Designing a minibinder against a bacterial beta-hydroxyacyl-ACP dehydratase

The surface our binder covers is a patch of beta strands, bordered by a short loop and a helix. It mixes exposed hydrophobic side chains with a few charged ones, and it belongs to beta-hydroxyacyl-ACP dehydratase, an enzyme of bacterial fatty acid synthesis. Every structure and outcome here is a computed prediction, and none rests on a binding measurement.

Here is the target: MSAHLALQSGNADPVDVRRIDVKSLIPHREPFLLVDALGAYLPGESLDAVKAVSRAEPWFQGHFPDFPVMPGVLVTEALAQTCAMFMALEARRAASPPDPDDIYILLRTEVRNTRPVFPGTLLQLRVDVDERLGEFVHFKVLASQGGKSCVRGRLTVGKASKSKLEQ

And here is the 71-residue binder we start from: SKKEIFRKMLRELRGKLSEKDYKEAERLFKKLLKLADEGKDKEAKQAMPEITNFLLKHGLIEYASQMVEQQ

Predicted complex (target, then binder):
């Protein structure tokens, strides 16, 4: 009995965040809001998200007219937005009221583009806490399509003050 | 060397912080440099995030990014 329960225990229980409006978590808006919905959220550990990649998105007219592919830098932006949403969810669970002066800043990007992202399907976004260090977090990130890695690497996201940045 | 990067950073911060805030930066950087001088590399690495958090709180993003590069 006890050994069976210990083997089934996880570190954190998943929280269902699929019904959360992503616009409530970060200030980004269309056409620069690149996360459509959330998936599994493991507090302190990870967040899944998705983006529907539509041929109607504005960058496909220029990138590229006869070979539409989502720019890798925008895939990385979608991952950064997922990291920010994770940090916003963590703040809500800590009962810390959102401070309108807070802004999430991308401090470091180390990513590898491994496959093109094509329109017409979902892009899966996964971020995992590698290390949390007070006001900044090191994330491992993965964007995949059809079960195959498209972008992977590490992002470092810090929380800063808008009013201090304006000085 | 990393120590020279940290010393240069501290010198530059004098012009970017109030006297009070610079005294705190000086305390944090000297703690890091002392640990490095004593060969306590693990402890020095563990002291670096406190500096990064200080820099973020004061909106010094360029310096916070430089600290992250050294980790």
């Amino acid at each position: 009995m006890s050994a069976h329960l210990a083997l089934q225990s996880g570190n954190a229980d998943p929280v269902d965040v699929r019904r959360i409006d992503v616009k409530s978590l970060i200030p980004h808006r269309e056409p620069f809001l690149l996360v459509d919905a959330l998936g599994a959220y493991l507090p302190g550990e990870s967040l899944d998200a998705v983006k529907a990649v539509s041929r109607a998105e504005p960058w496909f007219q220029g990138h590229f007219p006869d070979f539409p592919v989502m720019p890798g830098v925008l895939v990385t932006e979608a991952l950064a937005q997922t990291c920010a949403m994770f940090m916003a969810l963590e703040a809500r669970r800590a009962a810390s009221p959102p401070d309108p002066d807070d802004i999430y800043i991308l401090l470091r990007t180390e990513v590898r583009n491994t496959r093109p992202v094509f329109p017409g399907t979902l892009l899966q976004l996964r971020v995992d806490v590698d290390e949390r260090l007070g006001e900044f977090v090191h994330f491992k990130v993965l964007a995949s399509q059809g079960g195959k890695s498209c972008v992977r690497g590490r992002l470092t996201v810090g929380k800063a003050s808008k009013s201090k940045l304006e000085q | 060397s990393k120590k020279e990067i940290f010393r240069k950073m501290l010198r530059e911060l004098r012009g970017k912080l109030s006297e009070k805030d610079y005294k705190e930066a000086e305390r944090l950087f000297k703690k890091l440099l002392k640990l490095a001088d004593e060969g306590k590399d693990k402890e020095a690495k563990q002291a670096m995030p406190e500096i990064t958090n200080f820099l973020l709180k004061h909106g010094l993003i360029e310096y916070a990014s430089q600290m992250v590069e050294q980790q």

The binder's third helix lays P49, T52, N53 and L56 across the target's F136 and its neighbors, with N53 hydrogen bonding to the target backbone. From the fourth helix, I61 meets the target's L165, S65 bonds to the backbone of L107, and V68 and E69 reach R108. Each design is built on the best one so far, which we call the reference, and compared with it. Mutations are always in the binder.

We begin with G59V, which ranks lower. G59 sits in the loop between these two helices and only grazes the target's K164 and L165. With valine, the binder cannot be placed reliably. Glycine allows backbone angles that valine resists, so the turn itself may suffer.

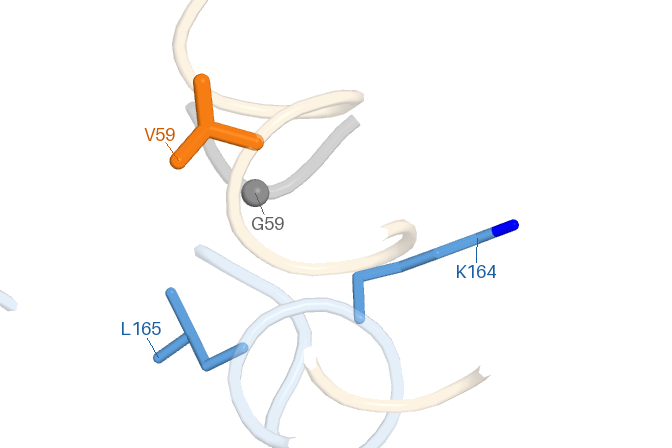
G59V overlaid on the reference pose near the target's K164 and L165, with the old side chain gray, the new one orange and target residues blue. Here and below, any dashes link polar atoms that lie close in one sampled model; the discussion ignores those that don't recur across predictions.

With L56R, computed binding goes down. The leucine, in the third helix, rests against the target's L107, E135 and F136, while the arginine design has no dependable pose. Even with a glutamate nearby, a long charged side chain probably fits poorly between two hydrophobic residues.

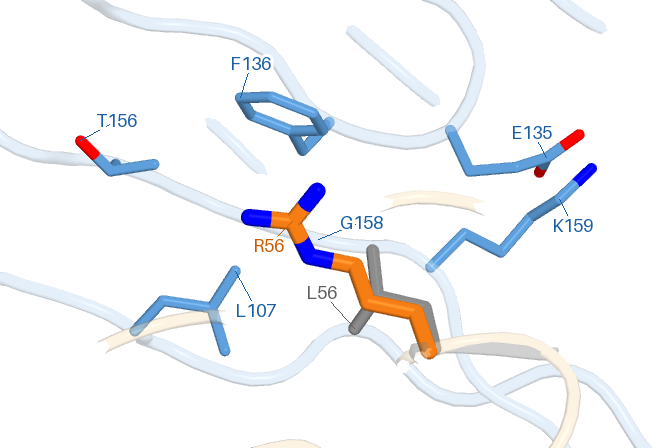
L56R overlaid on the reference pose, with the target's L107, E135 and F136.

P49V brings a predicted gain. Valine touches the same target residues as proline, L133 and F136, and elsewhere the binder's K45 picks up a salt bridge to the target's E131. Valine restores a backbone NH that proline lacks, which may steady the third helix while keeping a compact hydrophobic contact. This becomes the reference.

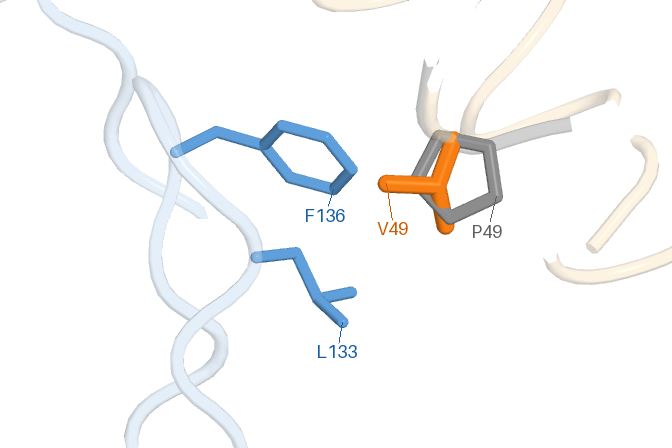
P49V beside the target's L133 and F136.

Next is K45R+Q71M, and it ranks higher. Arginine keeps the salt bridge to E131. At the binder's C-terminus, glutamine only brushes the target's L133, F136 and H138, whereas methionine settles against F136. A flexible nonpolar side chain plausibly suits that ring, but we cannot divide the credit between the two mutations. Both are carried forward.

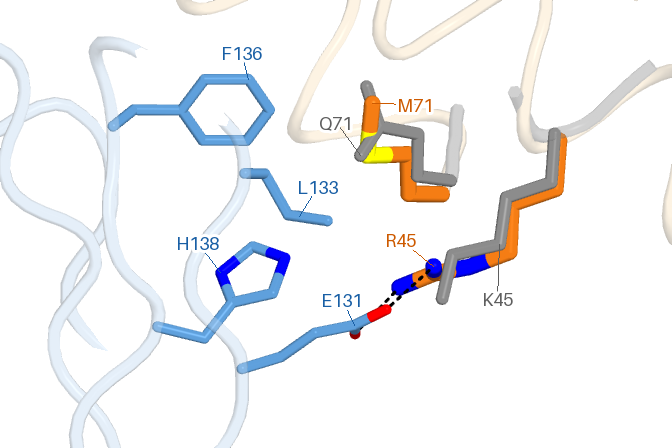
K45R+Q71M with the target's E131, L133, F136 and H138.

V49W gives a large predicted loss. Valine's contact with L133 and F136 gives way to an uncertain binding mode. Tryptophan is hydrophobic too, but is probably too big for a spot where the helix lies close to the target.

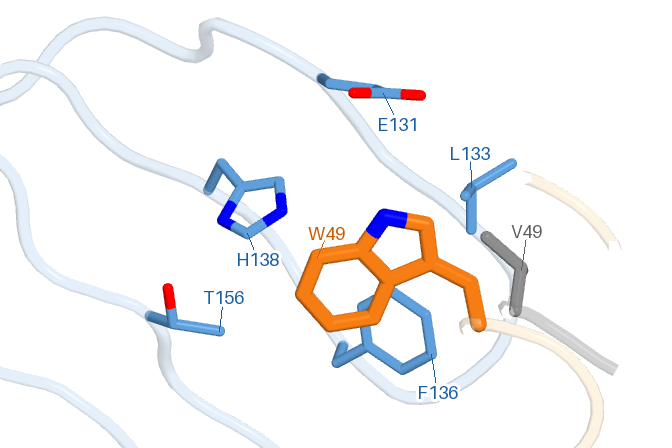
V49W among the target's E131, L133, F136 and H138.

For N53L, computed binding drops sharply. Asparagine hydrogen bonds to the backbone of the target's L133 and E135, and lies against E135 and F136. Leucine is similar in size but cannot make those bonds, and the pose becomes unreliable. The likely lesson is that this exposed backbone needs a polar partner.

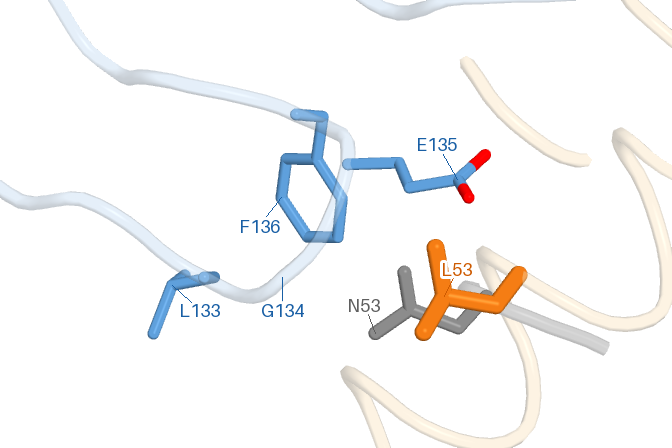
N53L at the target's L133, G134, E135 and F136.

L56M ranks lower. Methionine keeps L107 but trades E135 and F136 for the target's G158, K159 and A160. It still finds a surface to lie on, so the cost may come from leaving the F136 ring.

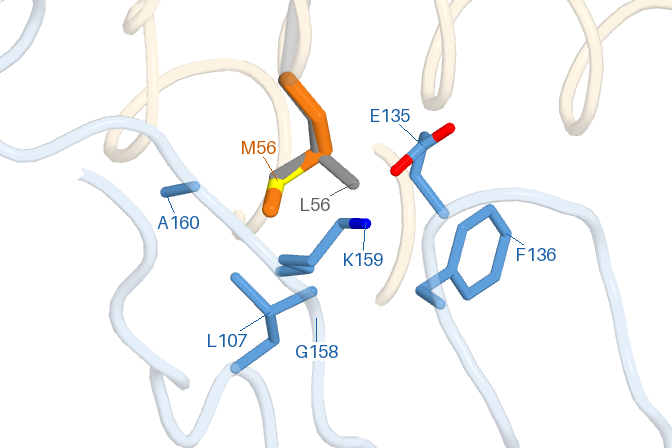
L56M with the target's L107, E135, F136, G158, K159 and A160.

R45G+N53S comes with a large predicted loss, and no trustworthy pose. Glycine cannot bridge to E131 and tends to loosen a helix. Serine is polar, but may be too short to reproduce asparagine's bonds to the target backbone. Either mutation could be responsible.

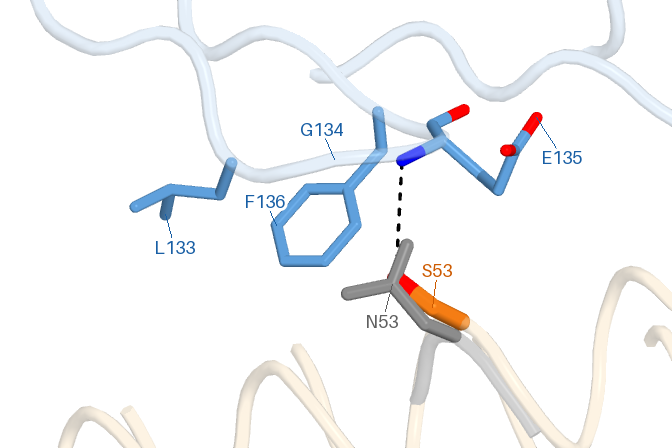
N53S, from R45G+N53S, beside the target's L133, G134, E135 and F136.

V49P+A64L ranks far lower, and the binder's placement is in doubt. Against L133 and F136, this restores the proline that valine has already outranked. It also enlarges A64, a fourth-helix residue that just skims the target's L107. This pair alone cannot tell us what each costs.

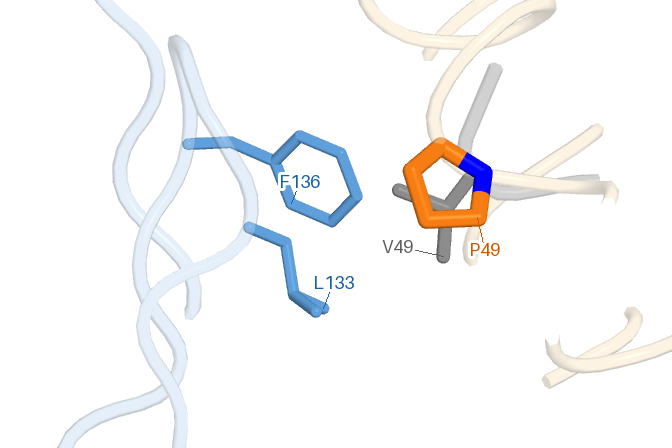
V49P, from V49P+A64L, overlaid on the reference pose by the target's L133 and F136.

With R45H we see a predicted loss. Arginine's salt bridge to E131 shrinks to a faint contact, as we might expect from the shorter, mostly neutral histidine. That is the visible change, though it need not be the cause.

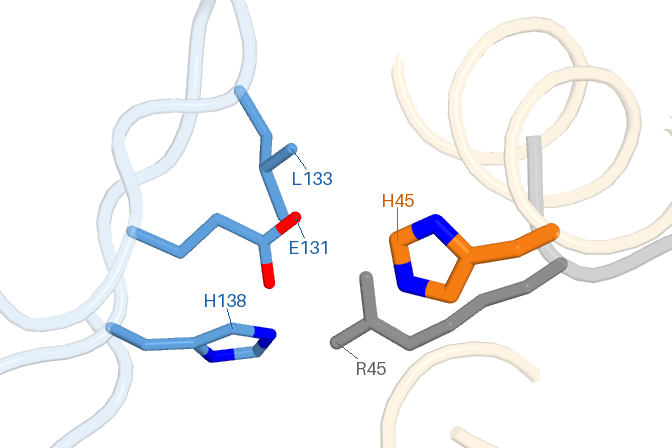
R45H near the target's E131, L133 and H138.

Computed binding falls steeply for R45S+M71V, which has no clear binding mode. Serine gives up the bridge to E131, and valine has less reach toward F136 than methionine. Both ends of this patch change at once, so we cannot single out either.

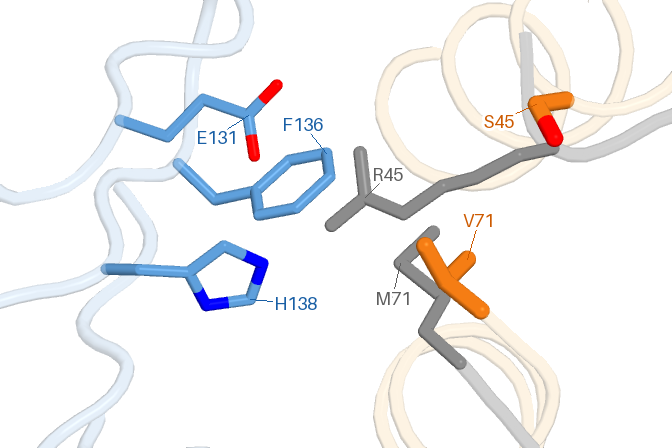
R45S+M71V with the target's E131, F136 and H138.

L56I ranks about level with the reference. Isoleucine lets go of L107 and E135, but keeps F136 and adds A160. Methionine leaves F136 and ranks lower, so a branched hydrocarbon that stays on the ring may be what counts. The reference keeps its leucine.

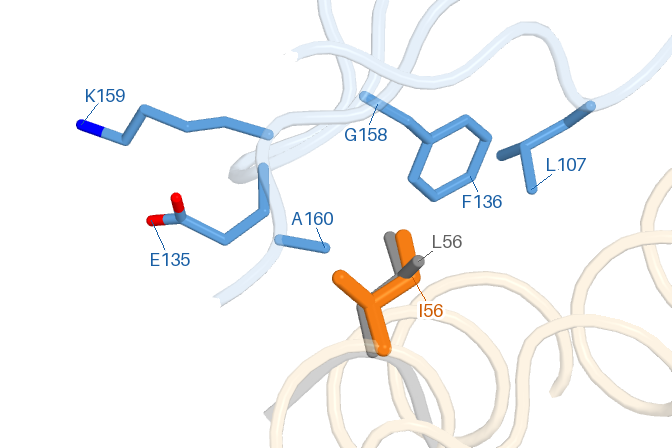
L56I among the target's L107, E135, F136 and A160.

S65K produces a large predicted gain. In the fourth helix, serine's hydrogen bond to the backbone of the target's L107 is replaced by lysine lying against that residue. Lysine's hydrocarbon stem can cover a leucine while its charge stays in water, and it favors a helix more than serine does. Both may help, though the contacts hardly explain a gain of this size. This is now the reference.

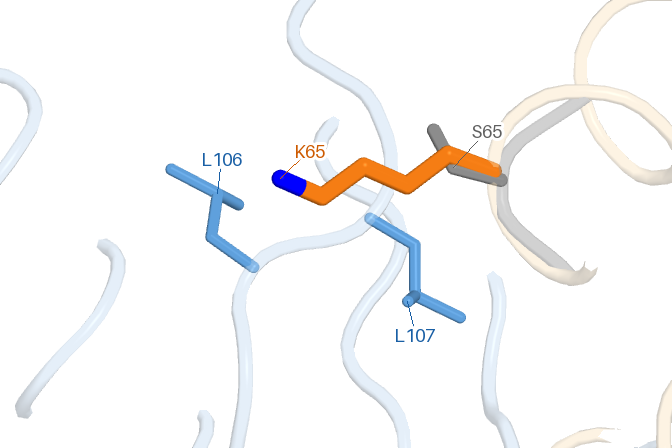
S65K next to the target's L106 and L107.

R45E leaves computed binding essentially unchanged. The salt bridge to E131 disappears, and glutamate makes no lasting contact with the target. So the bridge looks dispensable, at least with K65 present, and its loss may not be the whole explanation for the histidine result. We keep R45.

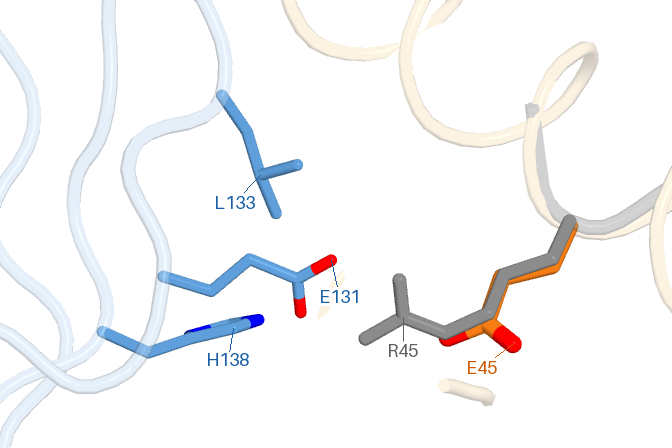
R45E near the target's E131, L133 and H138.

A64L, now on its own, ranks far lower. Alanine is only just in touch with L107, yet leucine leaves the binder without a credible pose. A light contact need not mean spare room: the larger side chain probably crowds the interface or the binder's own helices. It could also account for much of the loss with V49P+A64L.

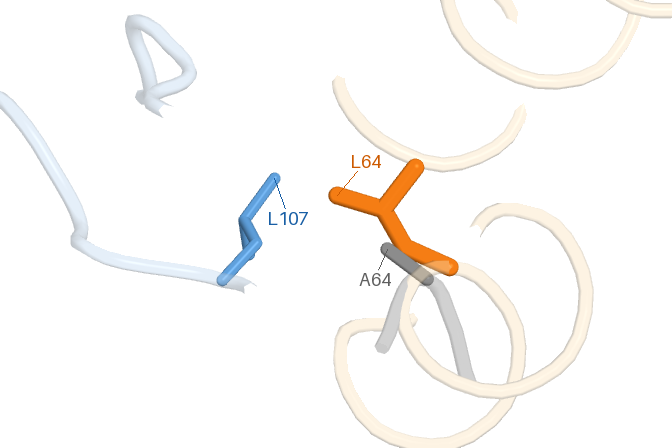
A64L beside the target's L107.

For I61V+A64E, the predicted loss is large and the pose uncertain. The binder's I61 lies against the target's I105 and L165, and valine trims that hydrophobic side chain. Glutamate adds bulk and charge near L107. Crowding at position 64 would agree with the leucine result, but neither mutation is isolated here.

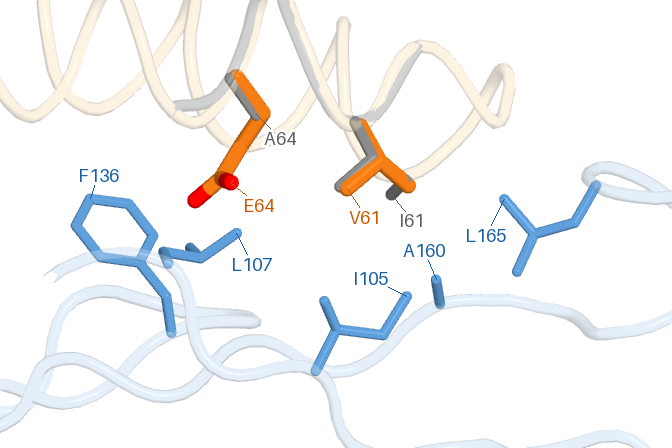
I61V+A64E overlaid on the reference pose, with the target's I105, L107 and L165.

L56F+V68R sends computed binding far down, with no settled placement. Phenylalanine puts a rigid ring where leucine fits against L107, E135 and F136. V68, in the fourth helix, nestles against the target's R108, F136 and T156, and its backbone hydrogen bonds to R108. Arginine there brings bulk and a like charge beside R108. Either could upset the fit.

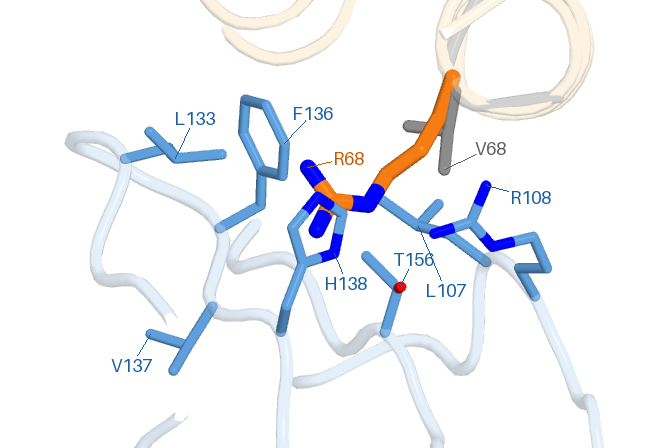
V68R, from L56F+V68R, overlaid on the reference pose by the target's R108, F136 and T156.

L56E+K65D ranks far below the reference, and again the pose is unreliable. Two side chains that cover L107 become acidic, one of them next to the target's E135. Lost hydrophobic contact and charge repulsion are both plausible, though we cannot apportion the effect.

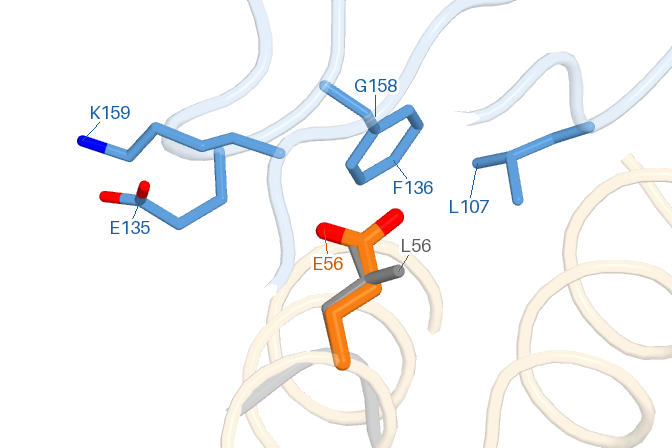
L56E, from L56E+K65D, overlaid on the reference pose by the target's L107, E135 and F136.

R45Y+V68K yields a large predicted loss and no convincing pose. Tyrosine gives up the bridge to E131, and lysine replaces the compact valine between R108, F136 and T156. Since position 45 tolerates glutamate, suspicion falls on the lysine, but it is never tested alone.

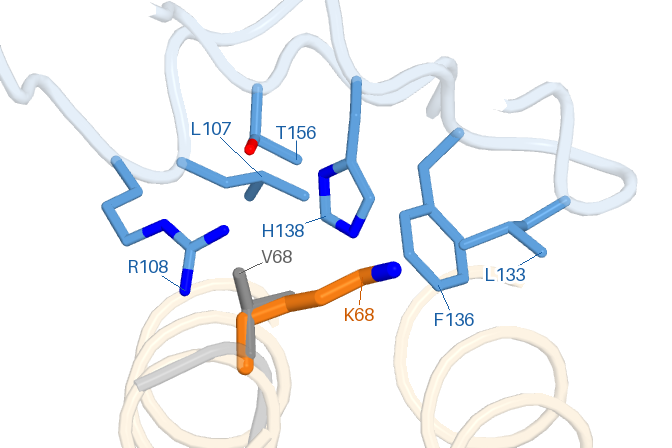
V68K, from R45Y+V68K, overlaid on the reference pose by the target's R108, F136 and T156.

The best design overall is therefore K45R+P49V+S65K+Q71M. It ranks far higher than the start, and its interface is predicted with confidence.

Its sequence is: SKKEIFRKMLRELRGKLSEKDYKEAERLFKKLLKLADEGKDKEARQAMVEITNFLLKHGLIEYAKQMVEQM

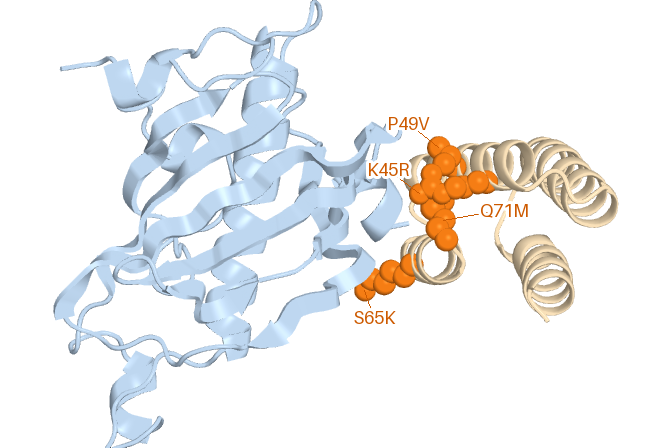
The whole final complex, with the target pale blue, the binder pale orange and the side chains that differ from the start as orange spheres.

So what does this target want, according to the predictions? They favor a close-fitting, largely hydrophobic cover for its F136, supplied by the binder's V49, T52, L56, V68 and M71. Position 49 does best with compact valine, and position 56 with leucine or isoleucine. Beside them, they favor asparagine at 53, bonded to the backbone of the target's L133 and E135. Toward the target's L107, they favor lysine at 65 and a small alanine at 64, with I61 covering I105 and L165 and glycine kept in the turn at 59. The salt bridge from position 45 to E131 appears optional.

The predictions argue against bulk at 49 or 64, against losing the amide at 53, and against arginine or methionine at 56. More tentatively, because the evidence comes from paired mutations, they also discourage acidic side chains facing the target's L107 and long positive ones at 68, beside its R108.